Side-chain changes in a minibinder against a UPF0033 domain-containing protein

The target is a bacterial UPF0033 domain-containing protein.

Target sequence: MKTIDARGLSCPEPVVLTRNALCDDSELEVLVDSPAPRENVARFARSQGCAVEVADAEDGWRISIKR

Starting binder sequence: SNEEEELRKKYLRRLNRYENIYKKVQRRFKDAPEFTRLKRKIKIAIRMARIVKRQLRKGELSNDEAEFFLEAFYEGLKELKEESGDDFFDQFLQ

Every structure and every shift in binding described here is a computed prediction, and none has been measured.

1. Once the change of isoleucine 44 to leucine is in the sequence, affinity is predicted to be lower than that of the parent, meaning the best design so far, here the starting binder. Ile44, on the binder's second helix, rests against the target's Glu13. The mutant cannot be placed on the target with confidence, so there are no new contacts to explain why such a similar side chain does worse. Ile44 stays.

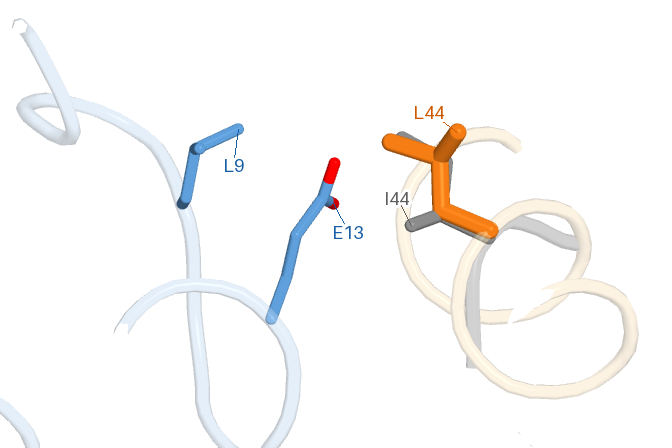
Isoleucine 44 to leucine, with the old side chain in gray, the new one in orange, and the target's Leu9 and Glu13 in blue. The close-ups each come from a single predicted structure, whose polar contacts are dashed; some don't hold up in repeat predictions, and the text doesn't count them.

2. Upon changing glutamate 75 to aspartate, the complex is predicted to form more readily. Glu75, on the binder's third helix, lies against the target's Cys11. Aspartate keeps that contact and adds a hydrogen bond to target Asn40 and a salt bridge to target Arg43, while the binder's Glu79 gains a hydrogen bond to target Ser34. A side chain shorter by one methylene may present the same charge in a better place for these polar partners. This mutant becomes the parent.

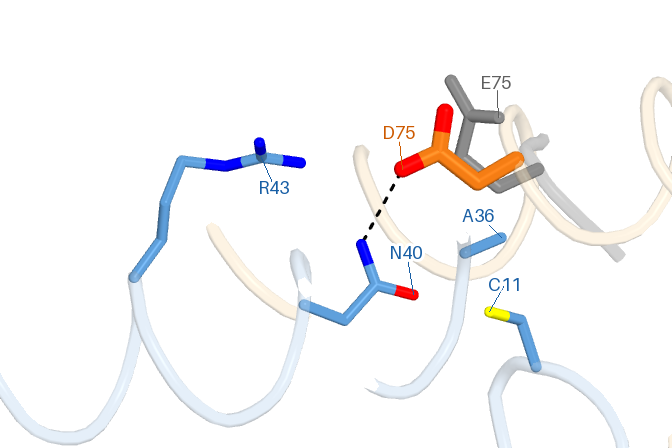
Glutamate 75 to aspartate, beside the target's Cys11, Ala36, Asn40 and Arg43.

3. It would seem that changing methionine 48 to isoleucine leaves predicted affinity much higher. Both side chains reach from the second helix to the target's Pro12, Glu13 and Val16, and the only added contact is a hydrogen bond from binder Gln55 to target Arg19. The contacts hardly account for so large a gain, though a compact, branched side chain may fit this largely nonpolar patch with less loss of freedom than flexible methionine. Ile48 is carried forward.

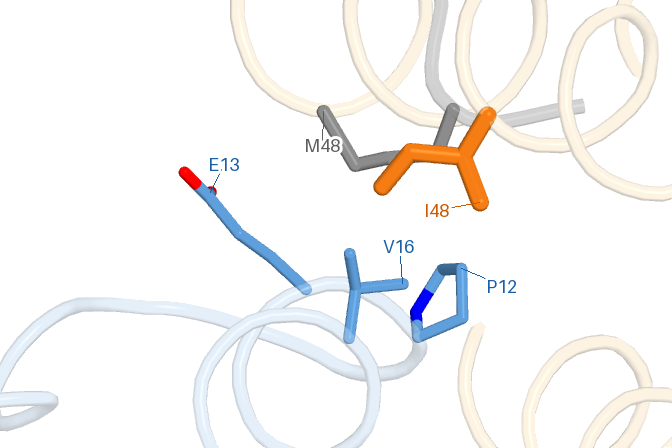
Methionine 48 to isoleucine, with the target's Pro12, Glu13 and Val16.

4. The binder bearing glutamine 55 to glutamate is predicted to perform like the parent. At this position on the second helix, a hydrogen bond to the target's Arg19 becomes a salt bridge. A charged pair need not beat a neutral hydrogen bond, since charges cost more to pull away from water, and that may be the balance here. The parent keeps Gln55.

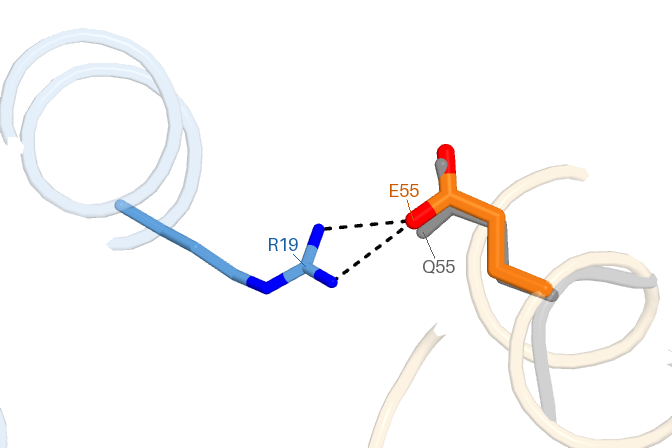
Glutamine 55 to glutamate, next to the target's Arg19.

5. Isoleucine 48 to glutamine together with alanine 72 to leucine: a far worse binder, by prediction. In the parent, Ile48 covers the target's Pro12, Glu13 and Val16, and Ala72 meets the same proline from the third helix. The mutant has no reliable bound structure. A polar amide on a nonpolar patch could be costly, as could extra bulk beside the proline, but the two effects cannot be separated. Neither change is kept.

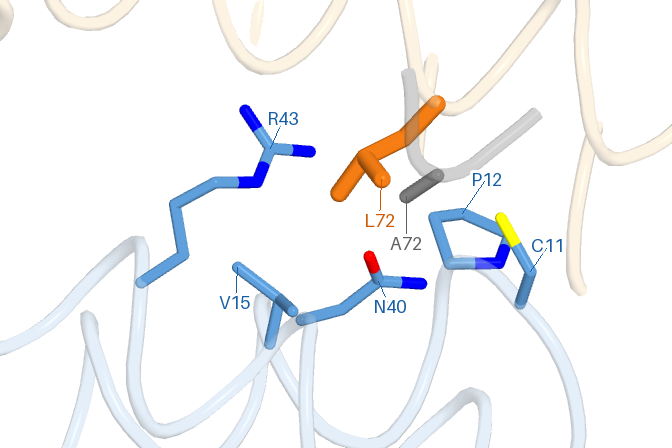
Alanine 72 to leucine, among the target's Cys11, Pro12, Val15, Asn40 and Arg43.

6. Once phenylalanine 73 is changed to leucine, affinity is expected to stay about the same. Phe73, on the binder's third helix, touches the target's Pro12, and leucine does so too. The contact apparently does not require an aromatic ring. With nothing gained, the parent retains Phe73.

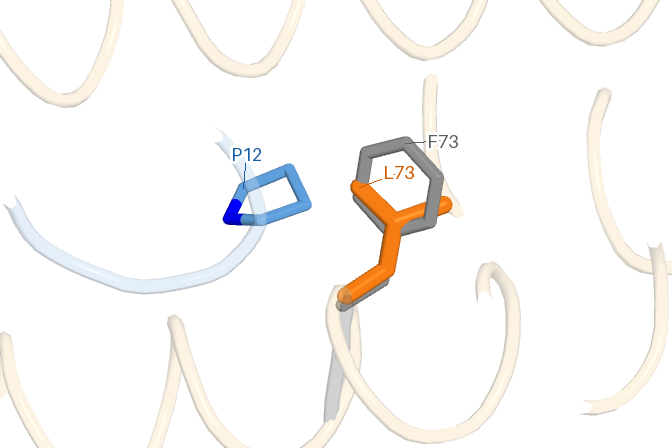
Phenylalanine 73 to leucine, beside the target's Pro12.

7. Upon changing glutamate 65 to tryptophan, the modelled complex forms far less readily. Glu65, on the binder's third helix, lies along the target's Arg19 and makes a salt bridge with it. Tryptophan touches that arginine and target Phe44 but has no charge to offer. Binder Leu61 also loses touch with target Arg19, and binder Phe69 with target Val15. The ring probably both removes a useful charge pair and disturbs its neighbours, and Glu65 stays.

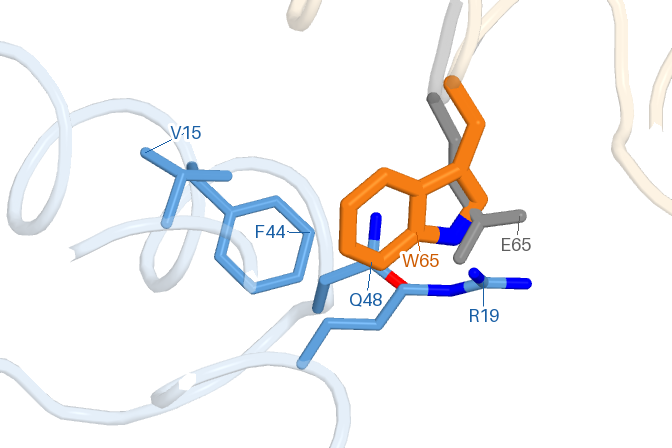
Glutamate 65 to tryptophan, with the target's Val15, Arg19, Phe44 and Gln48.

8. It would seem that changing isoleucine 51 to glutamine and leucine 61 to methionine leaves computed affinity higher. Position 51, on the second helix, makes no lasting contact with the target as either residue. Position 61, in the loop that follows, leans on the target's Arg19 before and after. The contacts therefore do not explain the gain, and neither change can be credited alone. Both pass into the new parent.

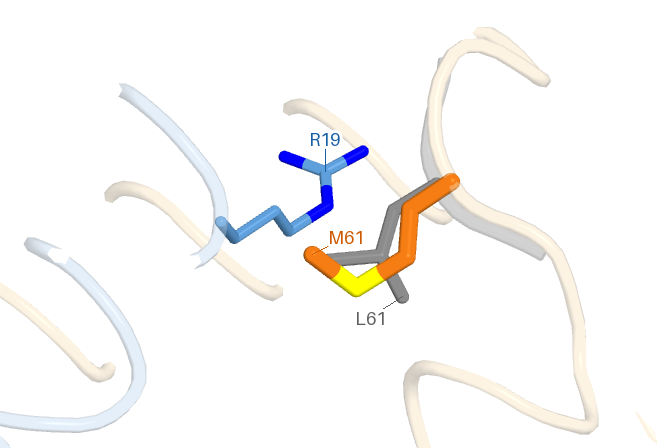
Leucine 61 to methionine, next to the target's Arg19.

9. The binder bearing isoleucine 48 to arginine is predicted to underperform the parent by a wide margin. Arginine forms a salt bridge with the target's Glu13 and still reaches its Val16, but gives up the contact isoleucine makes with its Pro12. Binder Lys41 also stops resting against target Ser10. Close nonpolar cover of the proline appears to be worth more here than pairing with a nearby charge. Ile48 remains.

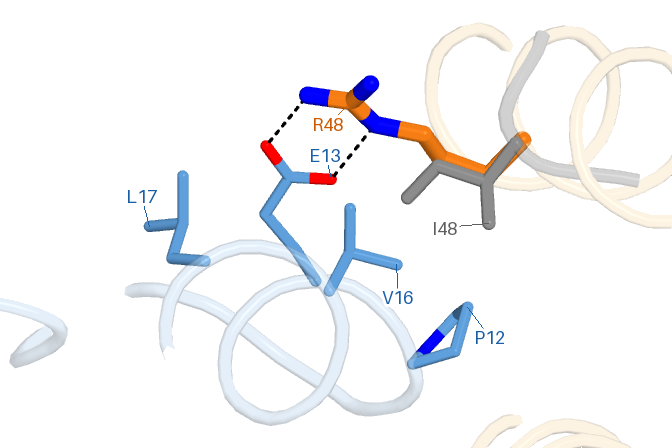
Isoleucine 48 to arginine, with the target's Pro12, Glu13, Val16 and Leu17.

10. Alanine 72 to leucine with phenylalanine 73 to leucine: a much weaker predicted binder. Both parent residues touch the target's Pro12. Leu72 extends to target Val15 and Asn40 as well, while Leu73 has no stable partner. Binder Phe68 trades target Ser47 for that same valine and asparagine, binder Lys41 loses its hydrogen bond to target Ser10, and binder Asp75 leaves target Cys11. Since Leu73 alone is tolerated in an earlier parent, crowding at position 72 is the likelier cause, although the changes may interact. Both are dropped.

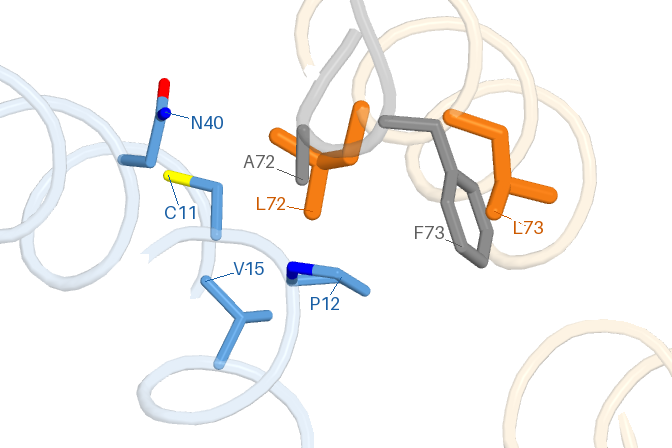
Alanine 72 to leucine and phenylalanine 73 to leucine, near the target's Cys11, Pro12, Val15 and Asn40.

11. Once methionine 61 is changed to tyrosine and aspartate 75 to methionine, predicted affinity is essentially unchanged. Tyr61 keeps the loop against the target's Arg19 and adds a hydrogen bond to its Asn20. Met75 lacks aspartate's hydrogen bond to target Asn40 but spreads over the target's Cys11, Ala36, Glu39 and Asn40. Elsewhere, binder Ile48 loses target Val16, and binder Gln55 its hydrogen bond to target Arg19. Gains and losses may cancel, or each change may simply be tolerated. The parent stands.

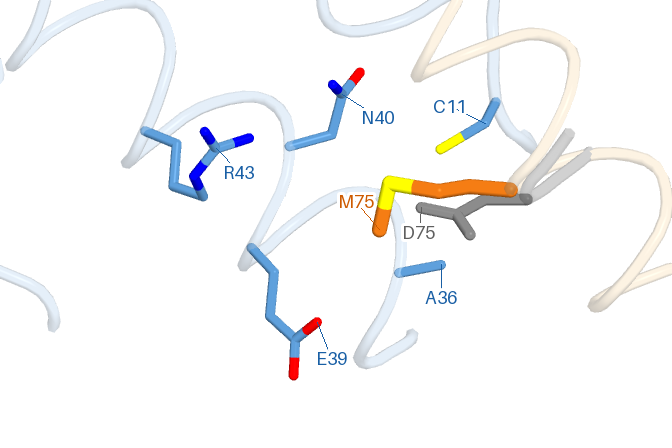
Aspartate 75 to methionine, among the target's Cys11, Ala36, Glu39, Asn40 and Arg43.

12. Upon changing phenylalanine 73 to isoleucine, the complex is expected to form about as readily as before. Isoleucine maintains the contact with the target's Pro12. Taken with the single leucine mutant, this suggests that the position accepts nonpolar side chains of several shapes. Phe73 is retained.

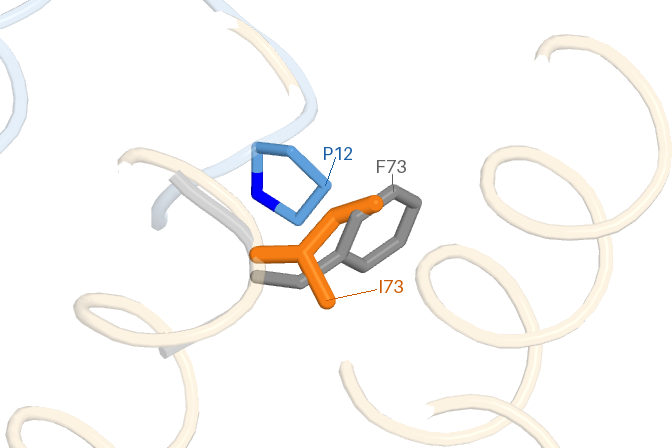
Phenylalanine 73 to isoleucine, beside the target's Pro12.

13. It would seem that changing lysine 58 to serine leaves predicted affinity where it was. Neither side chain at this position on the second helix engages the target consistently, which plausibly explains why removing a long, charged group matters so little. The change is not carried forward.

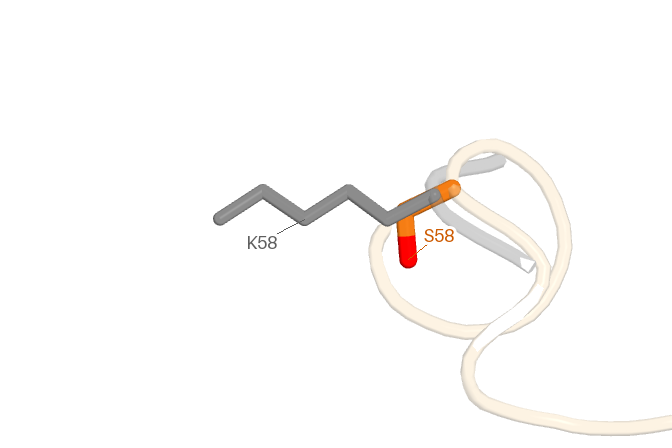
Lysine 58 to serine, with no target residue near enough to be drawn.

14. The binder bearing lysine 41 to histidine and glycine 76 to glutamate falls far short of the parent in predicted binding. Lys41, on the second helix, hydrogen bonds to the target's Ser10, whereas histidine touches target Leu9 and Ser10 and bonds instead to the backbone of target Gly8. Gly76, on the third helix, only grazes target Cys11, whereas glutamate bonds to that residue's backbone and presses against the target from Ser10 to Pro12. Binder Asp75 gains a salt bridge to target Arg43 but loses target Cys11 and Asn40, and binder Glu79 no longer lies against target Ser10. The new contacts may displace a better arrangement, though neither change can be singled out. Both are discarded.

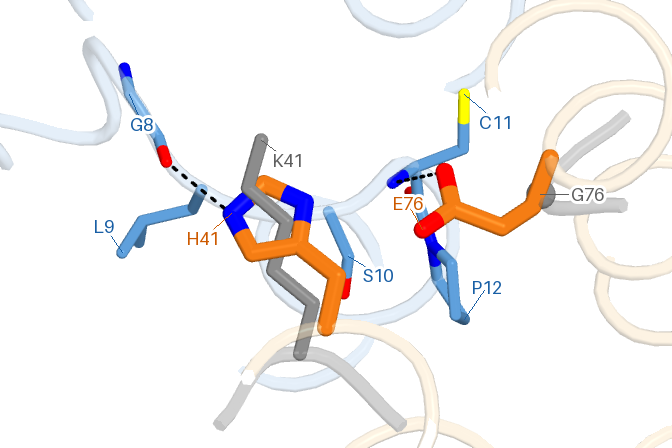
Lysine 41 to histidine and glycine 76 to glutamate, along the target's Gly8, Leu9, Ser10, Cys11 and Pro12.

15. Alanine 72 to tryptophan: a far poorer binder, as computed. Alanine touches only the target's Pro12, while tryptophan also reaches its Val15, Asn40 and Phe44. Binder Arg40 gains a salt bridge to target Glu13, but the binder's loop residues Glu60 and Met61 let go of target Arg19, and its Phe68 leaves target Phe44. As with the mutants containing Leu72, a large side chain here may wedge the binder out of its preferred seat. Ala72 stays.

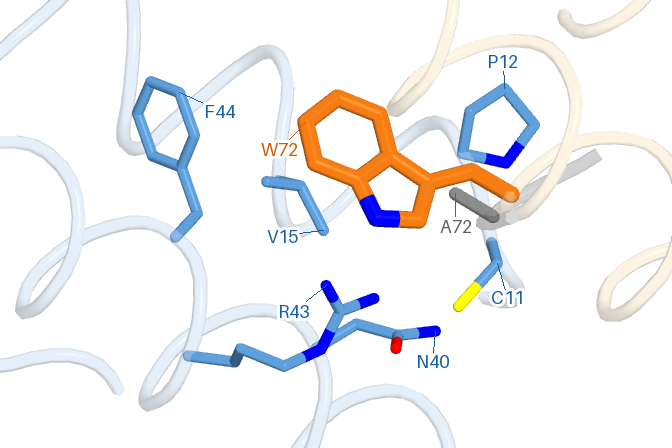
Alanine 72 to tryptophan, among the target's Cys11, Pro12, Val15, Asn40, Arg43 and Phe44.

16. Once glutamate 79 is changed to histidine, affinity is predicted to be much lower. From the third helix, Glu79 hydrogen bonds to the target's Ser34 and Cys11 backbone while nestling against its Ser10, Ala36 and Pro37. Histidine keeps only the Ser10 contact, and binder Lys41 loses its hydrogen bond to that serine. The ring seems unable to replace a carboxylate that accepts hydrogen bonds from different directions. Glu79 is kept.

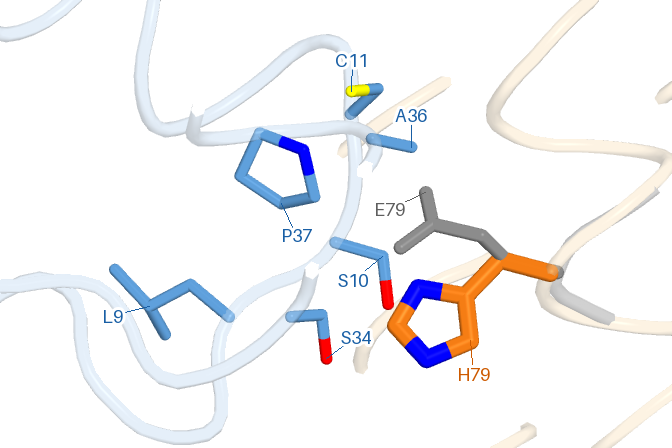
Glutamate 79 to histidine, with the target's Leu9, Ser10, Cys11, Ser34, Ala36 and Pro37.

17. Upon changing phenylalanine 68 to isoleucine, the complex is predicted to form more readily. Phe68, on the binder's third helix, lies across the target's Arg43, Phe44 and Ser47. Isoleucine keeps the arginine and phenylalanine contacts and drops the serine. The contacts alone do not explain the improvement, though the smaller side chain may sit more comfortably against the target's helix. This mutant becomes the parent.

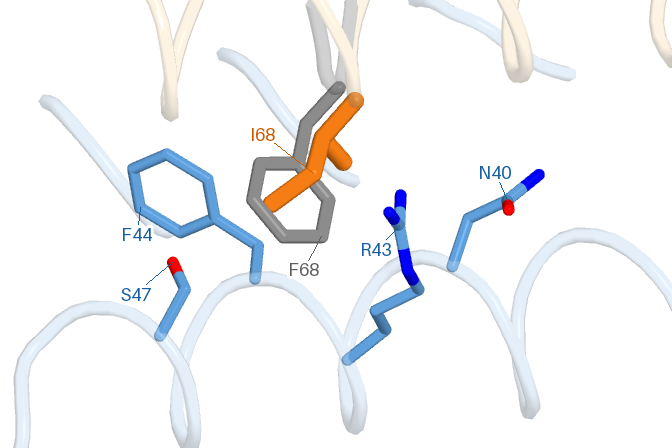
Phenylalanine 68 to isoleucine, beside the target's Asn40, Arg43, Phe44 and Ser47.

18. The binder bearing phenylalanine 69 to tyrosine is predicted to underperform the parent. Phe69, on the third helix, covers the target's Val15, Val16 and Arg19, while tyrosine keeps only the valines. Binder Met61 also loses the arginine, and binder Glu79 loses target Ala36. The added hydroxyl may be hard to accommodate on this mostly nonpolar surface. Phe69 remains.

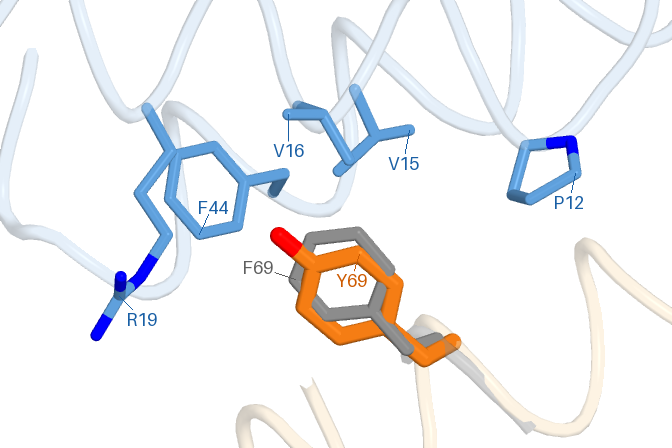
Phenylalanine 69 to tyrosine, with the target's Pro12, Val15, Val16, Arg19 and Phe44.

The best design overall is mutant 17, which is predicted to bind far better than the start and has a confidently modelled interface. It combines methionine 48 to isoleucine, isoleucine 51 to glutamine, leucine 61 to methionine, phenylalanine 68 to isoleucine and glutamate 75 to aspartate.

Final binder sequence: SNEEEELRKKYLRRLNRYENIYKKVQRRFKDAPEFTRLKRKIKIAIRIARQVKRQLRKGEMSNDEAEIFLEAFYDGLKELKEESGDDFFDQFLQ

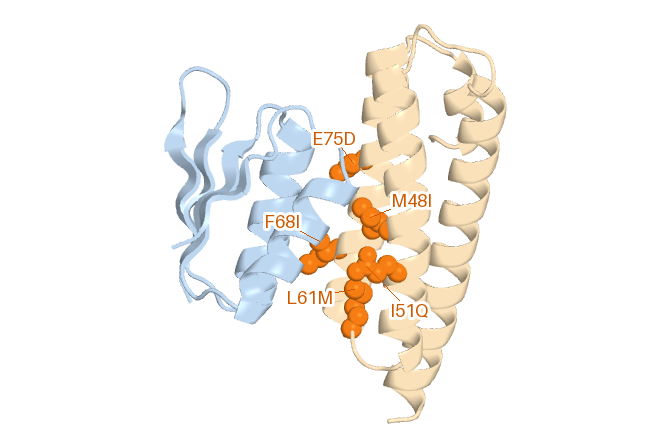
The whole final complex, with the target in pale blue, the binder in pale orange, and side chains that differ from the start as orange spheres.

Against this target, the predictions favor a closely fitted nonpolar centre over its Pro12, Val15 and Val16. On the binder, that means isoleucine at 48, phenylalanine at 69 and a small alanine at 72, while position 73 accepts phenylalanine, leucine or isoleucine. Nearby, isoleucine is preferred to leucine at binder position 44, facing target Glu13, and to phenylalanine at binder position 68, facing target Arg43 and Phe44.

Around that centre, the predictions favor well-placed polar groups. Binder Glu79 bonds to the target's Cys11 backbone and Ser34, and the best design keeps Lys41 on target Ser10. At binder position 75, aspartate is preferred to glutamate, although methionine is tolerated alongside Tyr61. The target's Arg19 is met by the negative charge of binder Glu65, with the binder's Gln55, Met61 and Glu60 backbone around it.

The changes to avoid on the binder are bulk at 72, arginine at 48, tyrosine at 69, tryptophan at 65, histidine at 79, and the pairing of His41 with Glu76. Several of these add contacts locally while others are lost elsewhere, so the predictions favor side chains that fit their own site and leave the rest of the interface in place.